Side-chain replacements in a nanobody against a pre-crRNA processing endonuclease

The starting design is a nanobody (VHH) that lies against strands and loops of a pre-crRNA processing endonuclease. Every structure and binding effect described here is predicted by computation, not measured.

Target: MNSTITFRVWGRQALFTDPVTKIGGEKFSYQVPTYEAIKGILKSIYWKPTLIWHIDKIRVMKPIRTQSKSTKPLDWNGGNTLAIYTFLQDVEYQVQAHFTWNEYWDELKNDRNLGKHMAIAERMLERGGRQDIFLGTRDCQGYVEPCEFGSPSRDGKAGFYDDIDNLDFGLMFHSFGYPEETGKHELISRFWQANMQYGVIEFPSVNDNTGRLKTRFIRNMQPEKPFKRGENVKPVEDEAKELGL

Starting design: QVQLVESGGGLVQPGGSLRLSCVASGFTFSSSRLKIIGWFRQAPGKEREGLSLINPDDGDKTSYSDSVKGRFTISRDNAKNTVYLQMNSLKPEDTAVYYCVAVLLGRPRPQEYWGQGTQVTVSS

In silico complex, binder last:
């Protein structure tokens, strides 16, 4: 099944956080995006419960630059404290991703029209996303557009790390595993030893069986409410027709 | 090995002054690794409170919480690898453990380092 899309995403600031570890995890950005952050961007471009996005790889186009801020908390409500934030500055990435059908929602089998989902996803990408794009937090506006993986940056240059054979980032948060993805009534987290080779970060699949992902149980969790085509999920053919696809 | 060691705490009467010092080792204040250096405090049963910070990324811009602005002054001496907090017009509400805090660039993300703290008691 050919469900691959490629695009670029960029913005003035980013805050790619670790939602599991507590000390500094929500305030100090990772140096590169997490798998979960890229999946969130894809969902803002186009998502339905019928499909699951998988991130294959990203290419880091700009130098990794950080900027610290000493400010009132981003979710501040009138206290007298200061918070420390460390953002990434001037970021640009190329992304290759694909989707698979969500096998958990059997009632959505009749919504599994590859051509219609691809056409809508590509149209939403051309429009800059169905929803606003954020780079890790709502204060970090992002932008997306179609792009071939491996092409020059937005300013016509080679990727900054294209000639760097390896850069290790250490243990990074990868993604959550939800009941609707794993088939188990639990929430898990996944971590991996992140690296970049010639400017490219290749993410392990969430279905990896080679030991690249370290999983941790977080808590028991029930799946979300059932999705039903024609009730709380608009048929994909209807959505495509509304867009002239 | 990064260490931050505070000194200068103690008992003082309301309206008095104290000068806290924090000596850093395992990095230098002139390093591009240093993203933030400054002071927090925590009173018993209360949340930690950020008081004053120096931001080397933004031209050594200083920031102060509203609770200490005008009374406390942060400064640093790069040659001595030391950051200071001058505390004037002290009030009983300033009673807390005072912590030196540094944020250093690291992988996969910046790391926050804390000193052991120094007790400041303002007693009427």
């Amino acid at each position: 099944m050919n469900s691959t899309i490629t695009f670029r995403v960029w913005g003035r600031q980013a805050l790619f956080t670790d939602p599991v570890t507590k000390i500094g995890g929500e305030k100090f950005s990772y140096q590169v995006p997490t798998y979960e952050a890229i999946k969130g961007i894809l969902k803002s471009i186009y998502w339905k419960p019928t499909l699951i996005w998988h991130i294959d790889k990203i290419r880091v186009m700009k130098p990794i630059r950080t900027q610290s801020k000493s400010t009132k908390p981003l979710d501040w409500n009138g206290g007298n404290t200061l918070a420390i934030y460390t953002f990434l500055q001037d970021v640009e990435y190329q992304v290759q991703a694909h989707f698979t059908w969500n096998e958990y929602w059997d009632e959505l089998k009749n919504d599994r029209n590859l051509g219609k989902h691809m056409a809508i996803a590509e149209r939403m990408l051309e429009r800059g996303g169905r929803q606003d794009i954020f780079l890790g937090t709502r204060d970090c506006q992002g932008y997306v557009e179609p792009c071939e993986f491996g092409s020059p940056s937005r300013d016509g240059k080679a990727g900054f790390y294209d000639d760097i054979d390896n850069l290790d980032f250490g243990l990074m948060f990868h993604s959550f595993g939800y009941p609707e993805e794993t088939g188990k009534h639990e929430l898990i987290s996944r971590f991996w030893q992140a690296n970049m080779q010639y400017g490219v970060i290749e993410f392990p699949s969430v279905n990896d069986n080679t030991g690249r992902l370290k999983t941790r149980f977080i808590r028991n969790m029930q799946p979300e409410k059932p999705f039903k085509r024609g009730e709380n999920v608009k048929p994909v053919e209807d959505e495509a027709k509304e867009l002239g696809l | 090995q990064v260490q931050l060691v505070e000194s200068g705490g103690g008992l003082v009467q309301p309206g008095g002054s104290l000068r806290l010092s924090c000596v850093a080792s395992g990095f230098t204040f002139s390093s591009s690794r240093l993203k933030i250096i400054g002071w927090f405090r925590q009173a018993p049963g209360k949340e930690r409170e950020g008081l004053s910070l120096i931001n080397p990324d933004d031209g050594d811009k200083t920031s102060y919480s509203d609770s200490v602005k005008g009374r406390f002054t942060i400064s640093r001496d790069n040659a001595k690898n030391t950051v200071y907090l001058q505390m004037n017009s002290l009030k009983p509400e300033d009673t807390a453990v005072y912590y030196c805090v540094a944020v250093l660039l690291g992988r996969p993300r910046p790391q926050e380092y804390w000193g052991q703290g120094t007790q400041v008691t303002v007693s009427s």

Numbering is sequential along each chain, not by an antibody scheme. The binder's CDR3 rests against target F28, Y30 and F169, and its R109 forms a salt bridge with target D18. Binder I36, F40, L53 and V103 gather around target I84, while N55 and D57 hydrogen-bond to the backbone of target S68. Each round edits the parent sequence, the best design so far.

If the starting design is edited by I36->Y + E112->H, it is predicted to bind less strongly. Tyrosine keeps the contacts with target S68 and I84 and adds hydrogen bonds to the K69 and S70 backbone, while histidine reaches target I23 as well as F28. However, binder G50 loses its backbone bond to target L82, so the added bulk may shift the binder. The parent stays.

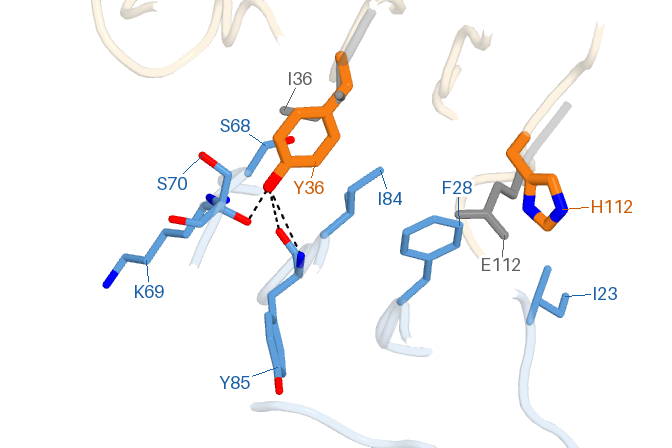
I36->Y + E112->H near target F28, S68 and I84, with old side chains gray, new ones orange and target residues blue. Here and below, any dashes link polar atoms that lie close in one sampled model; only those that persist from model to model count as bonds in the text.

In a word, the prediction for V101->I + R107->G is better. Arginine lay against target L167 and F169 and bonded to the D168 backbone; glycine instead uses its backbone to bond with target Q31. Binder I101 only grazes target I84, and binder K35, N55 and D57 gain contacts at target S68 and S70. Both replacements are carried forward.

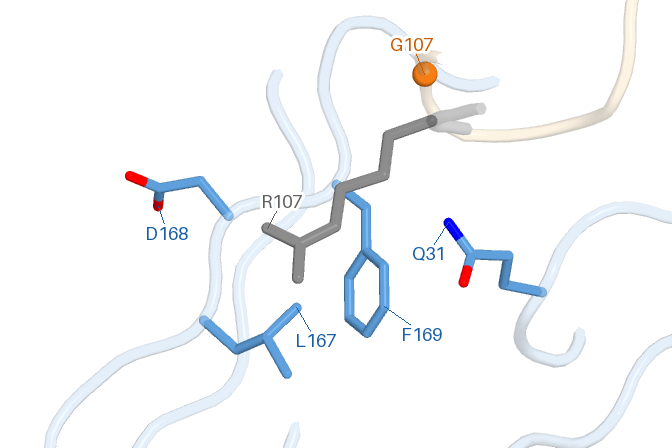
R107->G with target Q31, L167, D168 and F169.

With I36->G + E112->V, the binder is expected to grip the target about the same, and the parent is retained. Glycine gives up target S68 and I84, while valine still meets F28. New packing by binder N55 and S63 may offset the loss.

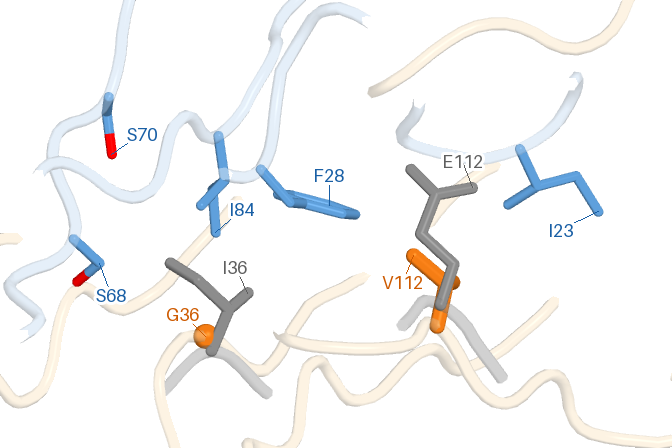
I36->G + E112->V with target F28, S68 and I84.

If the parent is edited by L53->N + P108->N, it is predicted to bind far less strongly. Binder position 53 trades packing against target S70, L82 and I84 for a hydrogen bond to S70. Binder N108 stays against target Y30 and F169 and adds backbone bonds. These bonds may not repay the loss of leucine's nonpolar surface or proline's rigidity, and the pair is dropped.

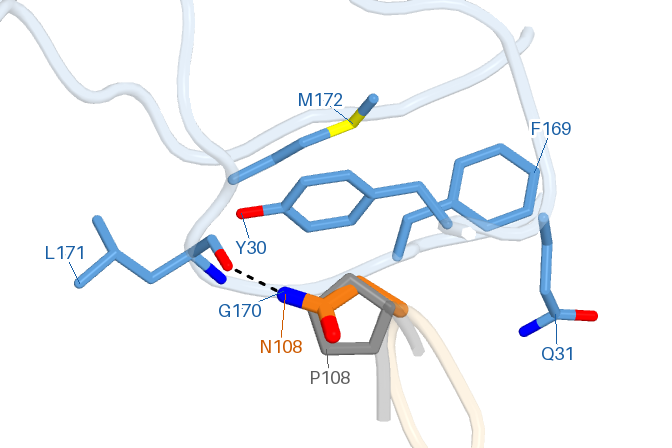
P108->N with target Y30, Q31, F169 and L171.

Put briefly, the computed outcome of D57->K + G107->A is much worse. Aspartate hydrogen-bonded to target Q67 and S68, whereas the longer, positive lysine finds no lasting partner. Alanine exchanges glycine's bond to target Q31 for contact with F169. Losing the aspartate's bonds is a plausible cause, though neither replacement is tested alone. Neither is kept.

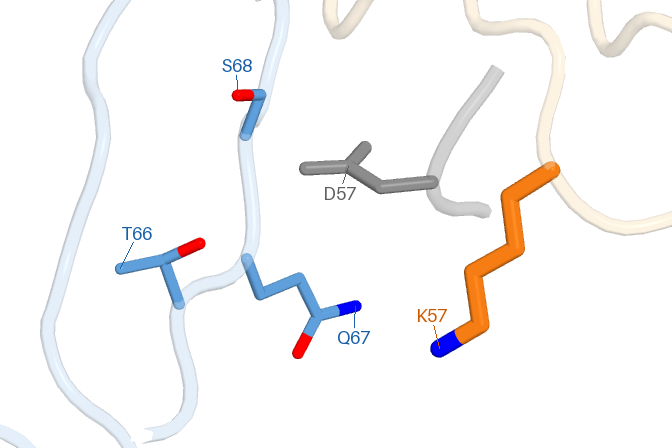
D57->K with target T66, Q67 and S68.

With I101->V + E112->A, the modelled grip is about the same, so the parent stands. Valine loses the faint contact with target I84, and alanine meets target F28 as glutamate did. Reverting position 101 at no evident cost suggests that R107->G drove the earlier gain.

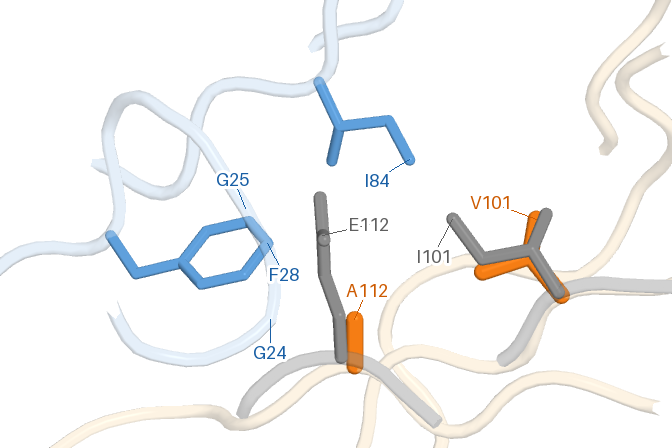
I101->V + E112->A with target F28 and I84.

Edited by F29->L + E112->R, the binder is predicted to bind far less strongly, and the pair is discarded. In the parent, F29 has no stable target contact and E112 lies against target F28. The variant cannot be placed reliably, so contacts do not explain the decline.

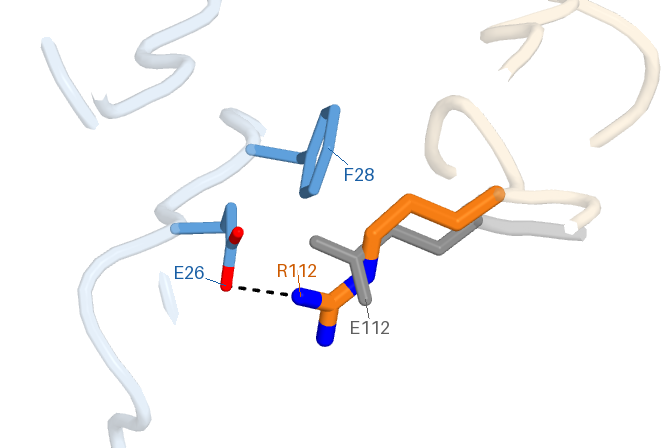
E112->R with target E26 and F28.

The one-word forecast for L53->T + G107->I is better. Threonine lets go of target L82 but keeps packing against S70 and I84 and hydrogen-bonds to S70, combining polar and nonpolar contact as asparagine did not. Isoleucine swaps the bond to target Q31 for packing against the F169 ring, and binder P108 and P110 gain contacts with target L171 and F28, respectively. Both replacements enter the parent sequence, their separate contributions unresolved.

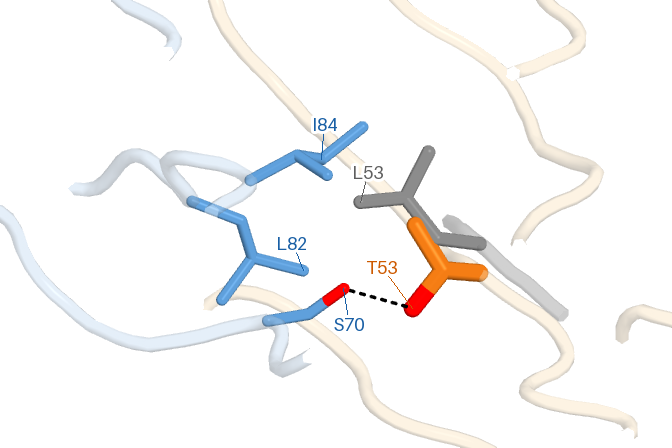
L53->T with target S70, L82 and I84.

With I36->V + T53->I, the binder is expected to grip the target worse. Valine keeps target I84 but no longer reaches S68. Isoleucine regains target L82 but lacks the hydroxyl to bond with S70. Either loss could matter, although the earlier tolerance of glycine at binder position 36 points toward position 53. The parent is unchanged.

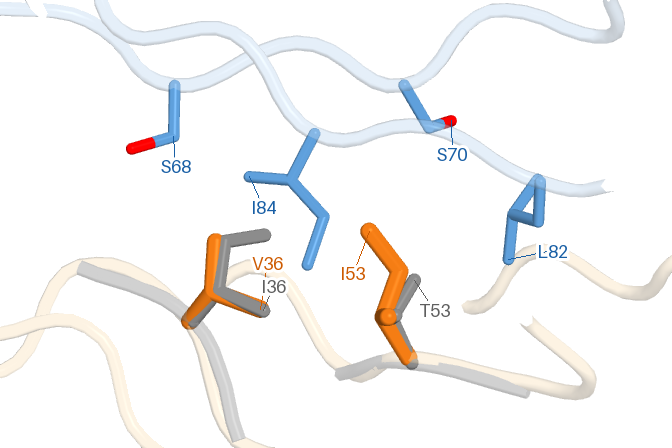
I36->V + T53->I with target S68, S70, L82 and I84.

If the parent receives R109->N + E112->H, predicted binding is far weaker. No dependable bound arrangement emerges, and the pair is rejected. Binder E112 touched target F28, while R109 paired with target D18, bonded to T21 and lay along F28, S29 and Y30. A short, neutral asparagine probably cannot fill that role.

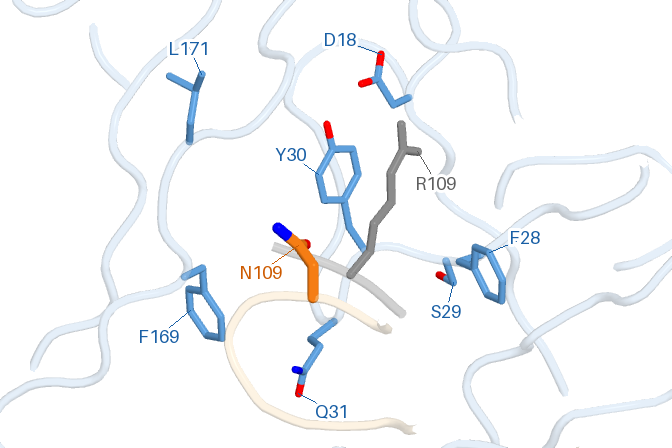
R109->N with target D18, F28, S29 and Y30.

In short, P110->L + E112->D is predicted to be much worse, and it is set aside. Proline sat against target F28 and T86, with glutamate also on F28. The new contacts are too uncertain to read, but removing proline may loosen the shape of CDR3.

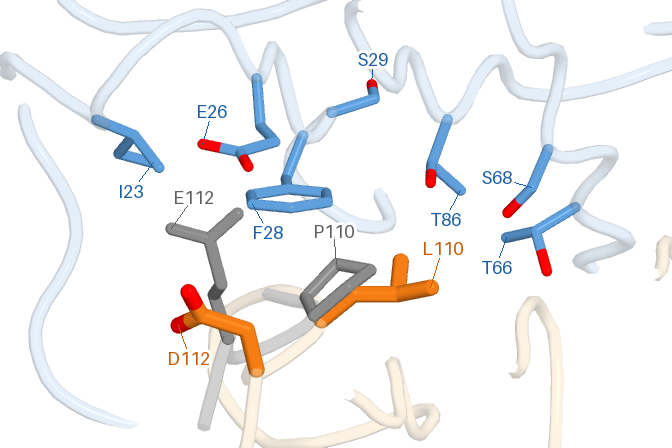
P110->L + E112->D with target F28 and T86.

With P108->K + R109->M, the computed grip is far worse, and the parent again stays. The binder's placement is unresolved. The pair removes the proline that met target Y30 and L171 and the arginine that paired with D18. Methionine cannot form that salt bridge, and a lysine next door apparently does not compensate.

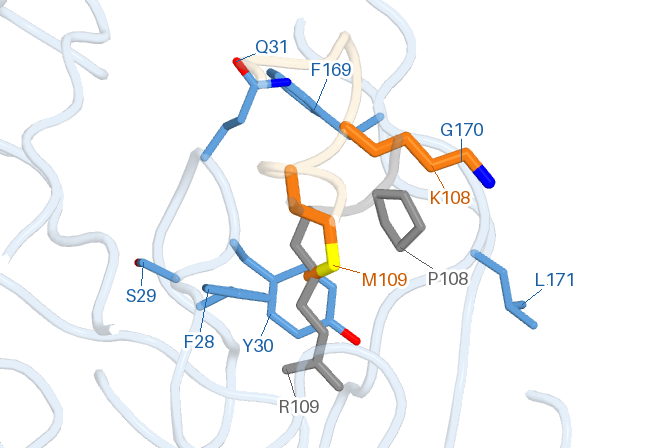
P108->K + R109->M with target F28, Y30 and L171.

If edited by L105->H + E112->N, the binder is expected to bind about as strongly. Leucine's contact with target T66 gives way to histidine's light brush with Q31, while asparagine maintains contact with target F28. Neither original side chain seems essential, but the replacements are not adopted.

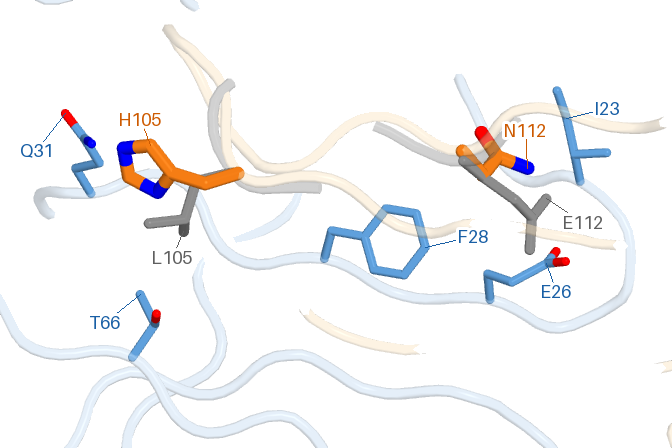
L105->H + E112->N with target F28, Q31 and T66.

Summed up in a word, the predicted effect of V103->I + L105->F is neutral. Isoleucine meets target F28 and I84 just as valine did, and phenylalanine leaves target T66 to skim Q31. The extra nonpolar bulk appears to find little to cover, and the parent is kept.

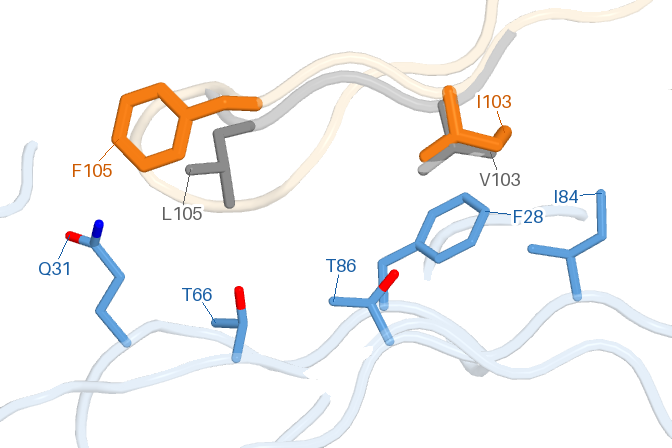
V103->I + L105->F with target F28, Q31, T66 and I84.

With N55->L + E112->A, the binder is predicted to grip the target better, and both replacements are kept. Leucine trades asparagine's bond to the target S68 backbone for packing along S68, K69 and S70, while binder K35 and D57 gain hydrogen bonds to the same strand. Alanine remains against target F28. Because E112->A was earlier part of a neutral pair, leucine is the likelier contributor.

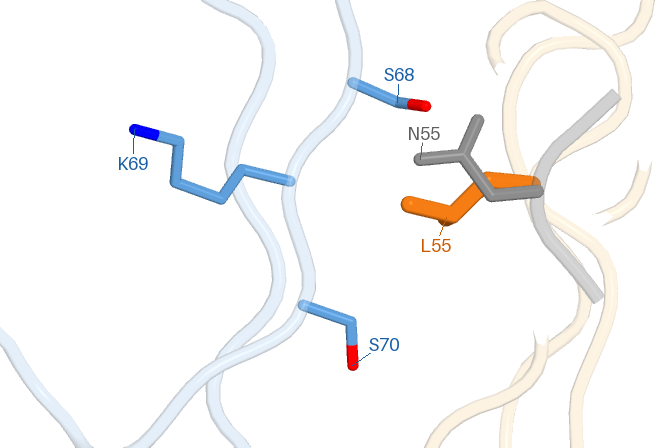
N55->L with target S68, K69 and S70.

The best design overall carries L53->T + N55->L + V101->I + R107->I + E112->A. It is predicted to bind far better than the starting design, and its interface is modelled with confidence.

Final design: QVQLVESGGGLVQPGGSLRLSCVASGFTFSSSRLKIIGWFRQAPGKEREGLSTILPDDGDKTSYSDSVKGRFTISRDNAKNTVYLQMNSLKPEDTAVYYCIAVLLGIPRPQAYWGQGTQVTVSS

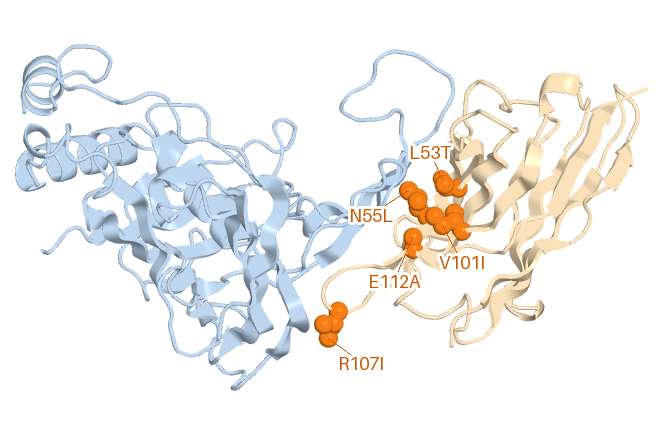
The whole final complex, with the target pale blue, the binder pale orange and side chains that differ from the start as orange spheres.

The predictions favor a binder that holds two regions of this target, although paired replacements make each position's role an inference. In CDR3, they favor arginine at 109 for target D18, flanked by prolines at 108 and 110 against target Y30, L171, F28 and T86. Isoleucine at 107 suits target F169, and glycine also serves there through a backbone bond to target Q31.

Along the target strand from T66 to S70, they favor aspartate at binder position 57 for hydrogen bonds, leucine at 55 for packing, and threonine at 53 for both. Nearby, binder I36 and F40 cover target I84, and the G50 backbone pairs with target L82. Binder positions 101, 103 and 105 tolerate the alternatives tried, and 112 accepts alanine, valine or asparagine.

The predictions argue most strongly against disturbing the binder's P108, R109 and P110 segment or placing lysine at 57 or asparagine at 53. Tyrosine or valine at 36, isoleucine at 53, leucine at 29, and histidine, arginine or aspartate at 112 also appear only in pairs predicted to weaken binding. New hydrogen bonds are not enough in themselves, and seem most useful when the surrounding packing and backbone pairing survive.